The starting design is an antibody Fv that sits across two stretches of its target, a BrnT family toxin from Alphaproteobacteria. All structures here are computed, and every verdict on binding rests on a prediction of the interface, not on a measurement.

Target: MYVVKREFSSFDWDENKRQINVEKHGIDFLVAARALSGTHVERRSDQNGECRILAICPETDRLIAVVYTMRDEICRIISARAARKNEREKYRQLLAG

Starting design: VH: EVQLQQSGAELVKPGASVKLSCTASGFDLYYRSLHWVKQRPEQGLEWIGRIGLIRGKTKYDPKFQGKATITADTSSNSAYLQLSSLTSEDTAVYYCSRSGDFNSLKYWGQGTLVTVSA VL: DIQMTQSPSSLSASLGGKVTITCKASQDLKKYLAWYQHKPGKGPRLLIHYNNRLEPGIPSRFSGSGSGRDYSFSISNLEPEDIATYYCLQNYRGYTFGGGTKLEIK

Co-folded model of the target and the binder:
């Protein structure tokens, strides 16, 4: 995982998935978009020949995991959930110094 | 209700400039891109360009580089198209559109007719 | 820099019939291809996005298919309100409309 700060031109998502993500994980993709715009850590998470990125982002009092893709400077958010224990540990390891 | 309202028709002289507006209601423009599309009689649809509001970054079709300037104002939930050095080739209906899923051009304004008097 | 070739440029068909319109791209679109209906005096209407995803409220007699560089759009059971010009739009890299297909019903 690498520490990054990315600047996105705009965001994209499936609106039905946005609502399902709120119901299932309590995280709105709008909140995930704001978290992605700050400093975070990320790695590639390719699936089915598509380049995906897993980002571990601070959000208020917790860390969240956001899966997204990039195309033509547009960030497509696929999912957002609470970060797992190992993901939180990797975040602290990289940003503690 | 998601709506894009465009400014009214324009009658302008060759060589002048015009600035068209597009105002969104029922949603914010901030996270999506807003696009402008030209429709000339008998010429079909042409994509002019887009603006992403997070950074204000624009992209244009090469045909419109130097002709079109796209700007936005997030506080008024509006975007603008400025056309410079108008000629008869600029006589057209201009549409604004806001992106949807997979960056498709999903929501459309009613169009603004610009007539450049010959 | 993606070029789009839409065929045919015009066509005439009978009520209740079926028409098919094609778009060919200069490179793989990864299914980033949409279809639009445009009538005089109105804004374009998105019918299908991402190759074959029908928009809410659009009748199932409209369909899209294809992959790579080759995409097709069909209207079955043609109705008088289908008189329009139809466009494909690629949005994989930039945004490029096809040249359009003017549909007349006789």
């Amino acid at each position: 995982m690498y520490v990054v700060k990315r600047e996105f031109s705009s965001f994209d998502w499936d609106e039905n998935k946005r609502q399902i993500n709120v119901e299932k994980h309590g995280i709105d993709f709008l909140v995930a978009a704001r978290a992605l715009s700050g400093t975070h850590v990320e790695r590639r998470s390719d699936q089915n020949g598509e380049c995906r990125i897993l980002a571990i982002c601070p959000e208020t009092d917790r860390l969240i995991a956001v899966v997204y893709t990039m195309r033509d400077e547009i960030c497509r958010i696929i999912s957002a959930r609470a970060a797992r224990k190992n993901e939180r540990e990797k975040y602290r390891q990289l940003l503690a110094g | 209700e998601v709506q894009l309202q465009q400014s009214g028709a324009e009658l302008v002289k060759p060589g002048a400039s015009v600035k068209l507006s597009c105002t969104a209601s029922g949603f914010d423009l901030y996270y999506r891109s807003l696009h402008w599309v030209k429709q000339r009689p008998e010429q079909g649809l042409e994509w002019i360009g887009r603006i992403g509001l997070i950074r204000g970054k624009t992209k244009y079709d090469p045909k419109f580089q130097g002709k079109a300037t796209i700007t936005a104002d997030t506080s008024s939930n509006s975007a603008y198209l400025q056309l410079s050095s108008l000629t008869s080739e600029d006589t057209a209906v201009y549409y604004c559109s806001r992106s949807g899923d997979f960056n498709s051009l999903k929501y459309w304004g009613q169009g603004t007719l610009v007539t450049v008097s010959a | 820099d993606i070029q789009m070739t839409q065929s045919p440029s015009s066509l005439s068909a009978s009520l209740g019939g079926k028409v098919t319109i094609t778009c060919k791209a200069s490179q793989d679109l990864k299914k980033y291809l949409a279809w639009y209906q445009h009538k005089p005096g109105k804004g374009p209407r998105l019918l299908i996005h991402y190759n074959n995803r029908l928009e809410p409220g659009i009748p199932s007699r409209f369909s899209g298919s294809g992959s790579g560089r080759d995409y097709s759009f069909s209207i079955s059971n043609l109705e008088p309100e289908d008189i329009a010009t139809y466009y494909c739009l690629q949005n994989y890299r930039g945004y490029t409309f096809g040249g359009g297909t003017k549909l007349e019903i006789k």

Numbering runs sequentially along each chain, and residues not marked heavy or light belong to the target.

Heavy Y31 forms a backbone hydrogen bond with strand residue F11 and rests against F11, W13, L30 and A33. Nearby, heavy R32 pairs with D12, while heavy F102 bonds to D12 through its backbone and leans on R76. Heavy R50, K57 and K59 form salt bridges with the acidic loop residues D72 and E73, and heavy R55 reaches E7. The light chain gathers around R71 and D72, largely through backbone hydrogen bonds. This design is the first baseline.

## Candidate 1: heavy S33D

Heavy S33D is predicted to bind better. The serine in CDR-H1 only grazes S10, whereas the aspartate makes a hydrogen bond to it. A carboxylate reaches a little farther and is a good acceptor, which probably explains the gain. The mutation joins the baseline.

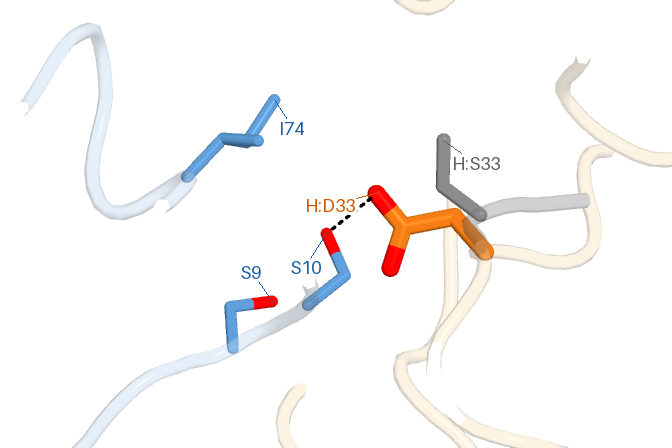
Heavy S33D near S9, S10 and I74, with the old side chain in gray, the new one in orange and target residues in blue. The close-ups each come from a single predicted structure, whose polar contacts are dashed; the description keeps to bonds found in a majority of the models.

## Candidate 2: heavy G52H

With heavy G52H, predicted affinity is far lower. The CDR-H2 glycine lies just within reach of S9, and the histidine variant cannot be placed reliably on the target. A ring may not fit here, or the loop may need glycine's backbone freedom. The glycine stays.

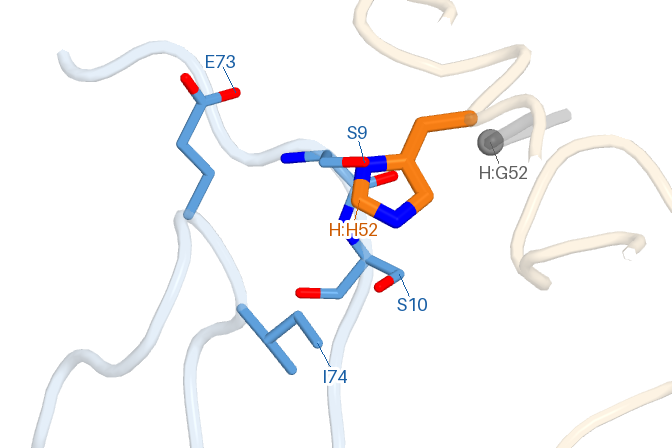
Heavy G52H overlaid on the baseline pose, with S9, S10, E73 and I74.

## Candidate 3: heavy D101S

Heavy D101S is predicted to bind about as well as the baseline. The CDR-H3 aspartate forms a salt bridge with R76 but lies close to the like charges of D12 and D14. Serine gives up both attraction and repulsion and bonds to the backbone of E15, while heavy R32 gains contacts with W13 and E15, and heavy F102 with D14. These changes seem to cancel, and the mutation is not kept.

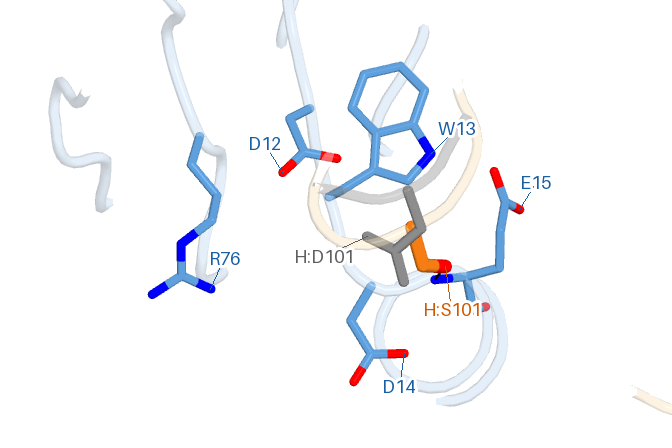
Heavy D101S among D12, D14, E15 and R76.

## Candidate 4: light Y92L

Light Y92L leaves predicted affinity essentially unchanged. Leucine preserves the CDR-L3 backbone hydrogen bond to R71 but loses the tyrosine's packing against it, and the bond from light G94 to D72 also disappears. The ring therefore seems to add little, although the baseline retains it.

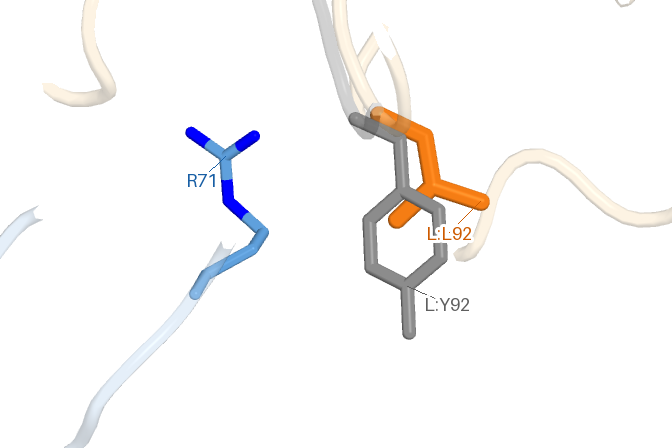
Light Y92L beside R71.

## Candidate 5: heavy R32K/R50D/D101P

Heavy R32K/R50D/D101P is a far poorer predicted binder and is discarded. The original residues form salt bridges with D12, D72 and R76, respectively, and the variant has no dependable placement. Putting an aspartate where heavy R50 faced D72 plausibly turns attraction into repulsion, and proline could distort CDR-H3, but the three effects cannot be separated.

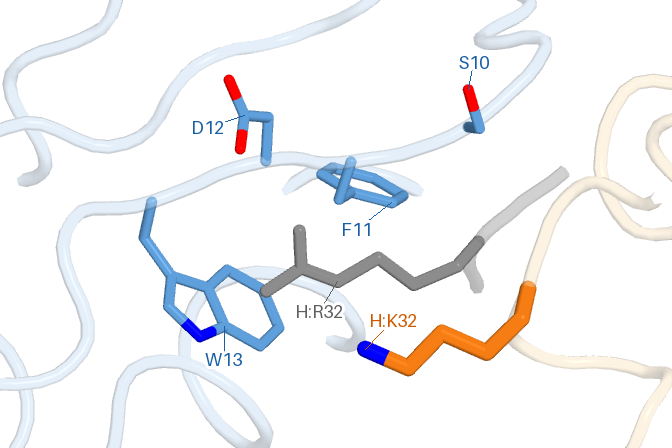
Heavy R32K overlaid on the baseline pose, with S10, F11, D12 and W13.

## Candidate 6: heavy Y31L/G52S/D101P

Heavy Y31L/G52S/D101P underperforms badly in silico, so the baseline stands. Leucine replaces a tyrosine that here lies against F11 and L30 and hydrogen-bonds to R34. Serine adds a side chain near S9, and proline removes the charge paired with R76. The model finds no convincing arrangement of the complex, and any of the three could be responsible.

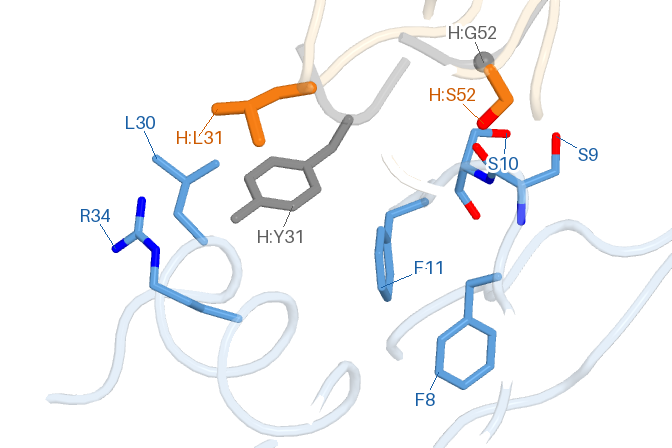
Heavy Y31L/G52S overlaid on the baseline pose, with S9, F11, L30 and R34.

## Candidate 7: heavy G52E

Heavy G52E is predicted to bind much more weakly and is set aside. As with histidine, the glycine's faint contact with S9 gives way to an uncertain complex. That two such different side chains fare alike suggests a limit on space or backbone shape at this position.

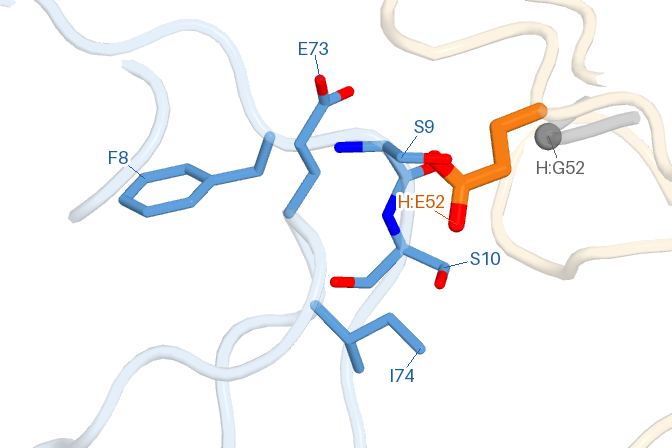
Heavy G52E overlaid on the baseline pose, with S9, S10, E73 and I74.

## Candidate 8: heavy K59H

Heavy K59H is a better predicted binder. In the current baseline this CDR-H2 lysine forms a salt bridge with E73, and histidine replaces it with a hydrogen bond to the same residue. Heavy R32 also gains a salt bridge with E15, and heavy I54 meets S9. A shorter, less flexible partner may suit E73, though the gain could lie in those other adjustments. The mutation is carried forward.

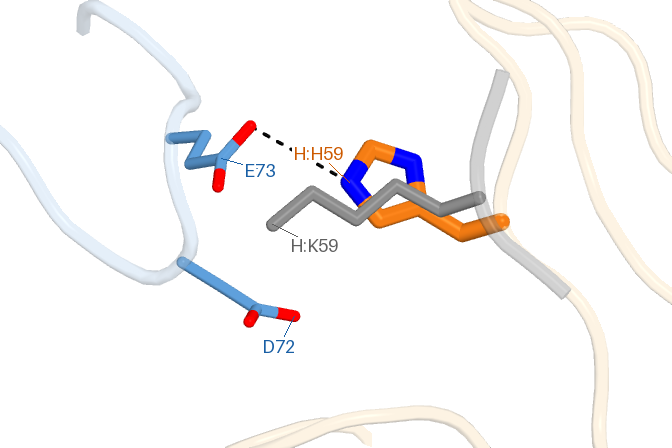
Heavy K59H next to D72 and E73.

## Candidate 9: heavy Y31F

Heavy Y31F is predicted to bind worse and is not adopted. Phenylalanine keeps the backbone bond with F11 and the contacts with F11 and L30, but trades W13 for A33 and R34. The salt bridge between heavy R32 and E15 is lost too. The tyrosine hydroxyl has no evident partner in this baseline, so the cost may come from the ring settling differently.

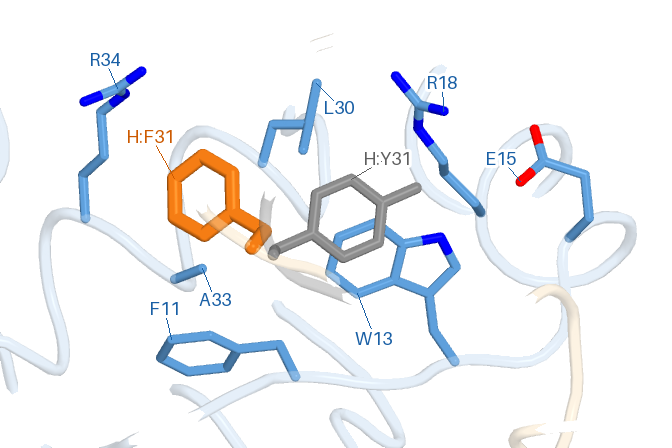
Heavy Y31F with F11, W13, L30, A33 and R34.

## Candidate 10: heavy L29N/heavy R55N/light Y32I

Heavy L29N/heavy R55N/light Y32I outperforms the baseline in silico. Heavy N29 brushes L30, where the leucine had no lasting contact. Heavy N55 abandons the arginine's salt bridge with E7 and settles against S9. Light I32 still lies along R71 but lacks the tyrosine's hydrogen bond, and heavy R32 lets go of E15.

With these polar interactions lost, the contacts do not readily explain the improvement, and no single mutation can take the credit. All three enter the baseline.

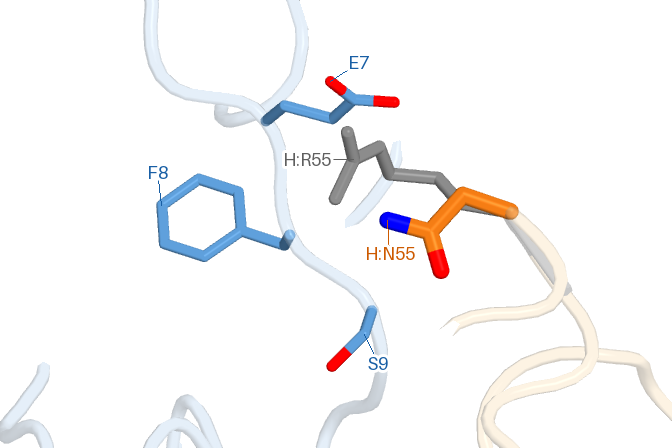
Heavy R55N near E7, F8 and S9.

## Candidate 11: heavy N55R/heavy K57I/light N91A

Predicted affinity is much lower for heavy N55R/heavy K57I/light N91A. The returning arginine recovers the salt bridge with E7, but heavy I57 loses the one with E73 and lies against S9, which heavy I54 no longer touches. Light N91 and Y92 both had backbone hydrogen bonds to R71, and both bonds vanish. Loosening the hold on R71 and E73 together probably outweighs anything regained at E7. None of the mutations is kept.

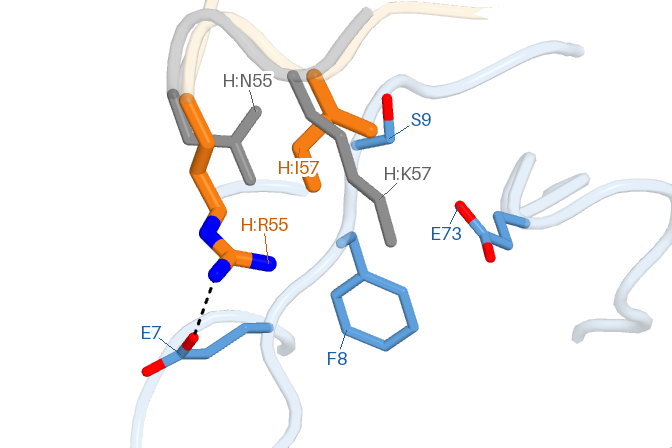
Heavy N55R/K57I with E7, S9 and E73.

## Candidate 12: heavy D33Y/heavy G100K/light Y95D

Heavy D33Y/heavy G100K/light Y95D is predicted to bind far worse, and the baseline is unchanged. Tyrosine replaces the aspartate bonded to S10, lysine adds bulk where glycine skims D12, and aspartate brings a charge near the hydrophobic I74. Crowding or a poorly solvated charge could be at fault, but the modelled complex is too uncertain to tell.

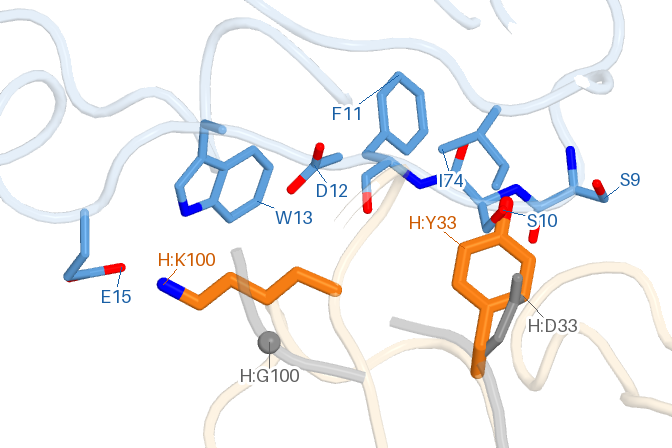
Heavy D33Y/G100K overlaid on the baseline pose, with S10, D12 and I74.

## Candidate 13: heavy K57I

On its own, heavy K57I is predicted to bind more weakly. The lysine's salt bridge with E73 is exchanged for contact with S9, apparently a poor trade beside an acidic loop. The drop is smaller than in candidate 11, which suggests that the other mutations there added to the cost. The lysine remains.

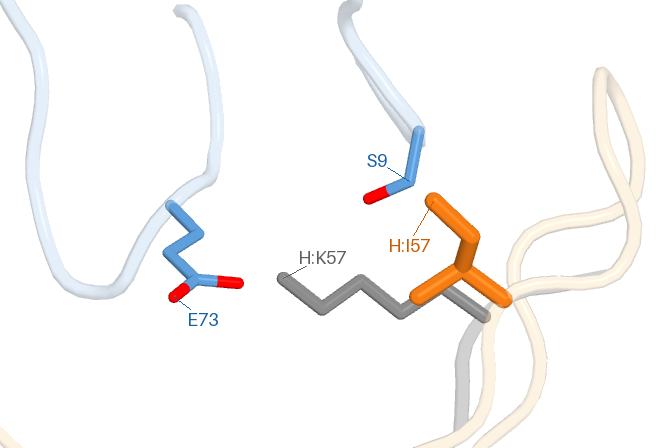
Heavy K57I with S9 and E73.

## Candidate 14: heavy Y31L/R50V/G52S

Heavy Y31L/R50V/G52S is a much poorer predicted binder and is dropped. Heavy L31 and V50 make no persistent contact, so the interactions of the former residues with the F11 patch and with D72 and I74 are gone. Heavy S52 only grazes S9 and F11.

The Fv shifts, bringing heavy D28 near E15 and R18 and heavy Y30 against L30, while heavy R32, D33 and I54 lose their contacts with D12, S10 and S9. Removing two anchors at once is a likely cause, though the serine may contribute.

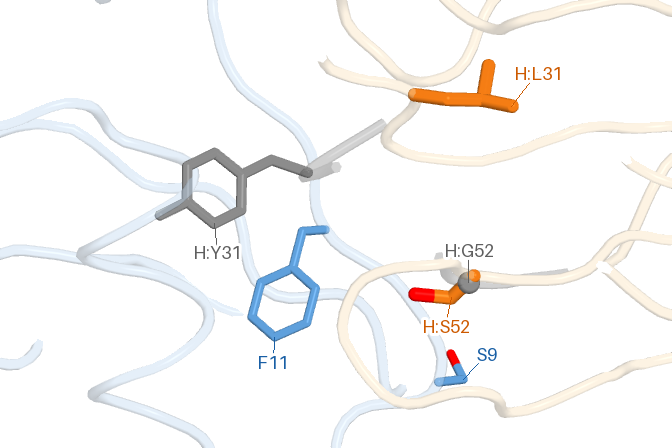
Heavy Y31L/G52S near S9 and F11, with the baseline binder overlaid on the variant's pose.

## Candidate 15: heavy Y31F

In the present baseline, heavy Y31F performs about the same in silico. This time phenylalanine preserves the backbone bond and the contacts with F11, W13, L30 and A33, and heavy R32 also touches W13. Taken with candidate 9, this suggests that the seating of the ring matters more than the hydroxyl and depends on its surroundings. The tyrosine stays.

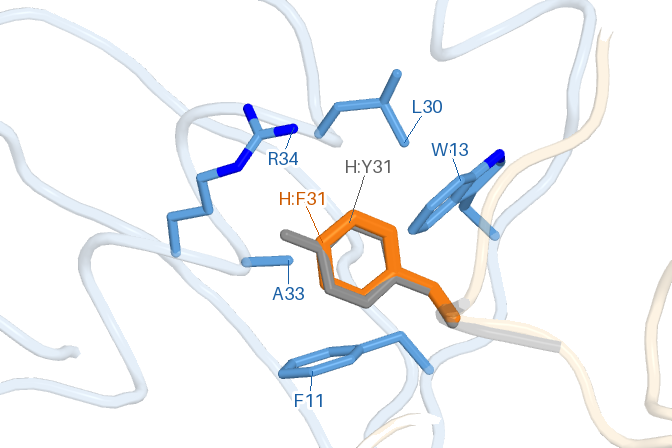
Heavy Y31F against F11, W13, L30 and A33.

## Candidate 16: heavy F102L

Heavy F102L is predicted to bind far more weakly and is not kept. Leucine retains the CDR-H3 backbone bond to D12 and the contact with R76, and heavy N103 even adds a backbone bond to D12, so the contacts do not account for the loss. An aromatic face may offer R76 a cation–π interaction, or support the loop, in a way that leucine cannot.

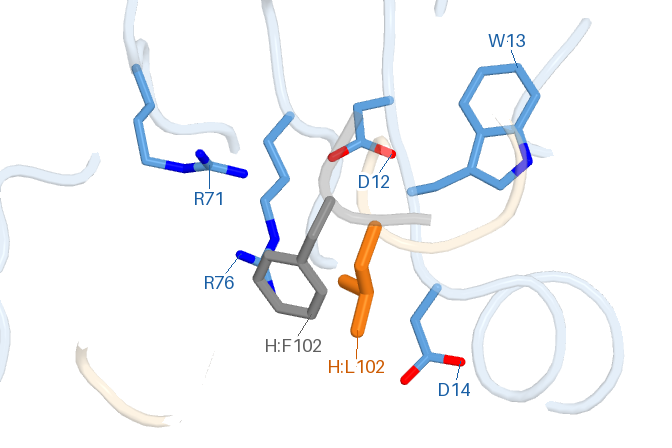
Heavy F102L with D12, D14, R71 and R76.

## The final design and what the target favors

The best design overall is candidate 10, which carries heavy L29N/S33D/R55N/K59H and light Y32I. It is predicted to bind far better than the start, and its interface is modelled with confidence.

Final design: VH: EVQLQQSGAELVKPGASVKLSCTASGFDNYYRDLHWVKQRPEQGLEWIGRIGLINGKTHYDPKFQGKATITADTSSNSAYLQLSSLTSEDTAVYYCSRSGDFNSLKYWGQGTLVTVSA VL: DIQMTQSPSSLSASLGGKVTITCKASQDLKKILAWYQHKPGKGPRLLIHYNNRLEPGIPSRFSGSGSGRDYSFSISNLEPEDIATYYCLQNYRGYTFGGGTKLEIK

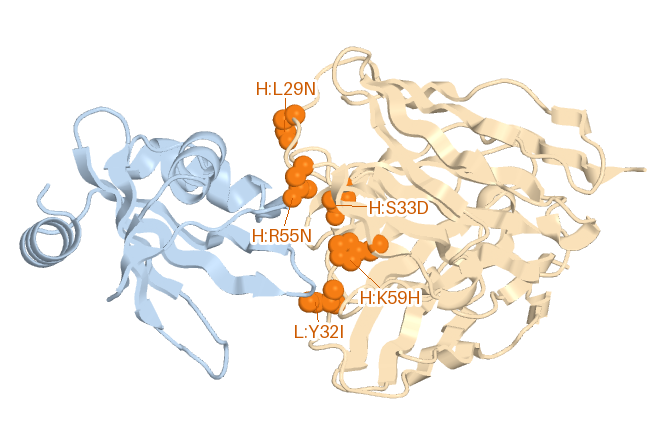
The final complex, with the target in pale blue, the binder in pale orange and side chains that differ from the start as orange spheres.

Along the strand from S10 to D12, the predictions favor backbone hydrogen bonds from heavy Y31 and F102, supported by a short acceptor for S10 at heavy 33 and the salt bridge from heavy R32 to D12. They favor aromatic rings at heavy 31, against F11, W13, L30 and A33, and at heavy 102, against R76. Tyrosine is the safer choice at the first site and phenylalanine at the second.

At D72 and E73, the predictions favor basic or hydrogen-bonding partners: arginine at heavy 50, lysine at heavy 57 and histidine at heavy 59. The case for the arginine rests on its contacts and on combined mutations only. R71 is held by the backbone of light N91 and Y92, with more latitude in the side chains at light 32 and 92. The salt bridge to E7 appears dispensable, and serine serves about as well as aspartate at heavy 101.

The changes to avoid are replacing the glycine at heavy 52, exchanging the aromatic ring at heavy 102 for leucine, and swapping a partner of the acidic loop for a hydrophobic residue. Proline at heavy 101 and leucine at heavy 31 are also suspect, although each appears only alongside other mutations.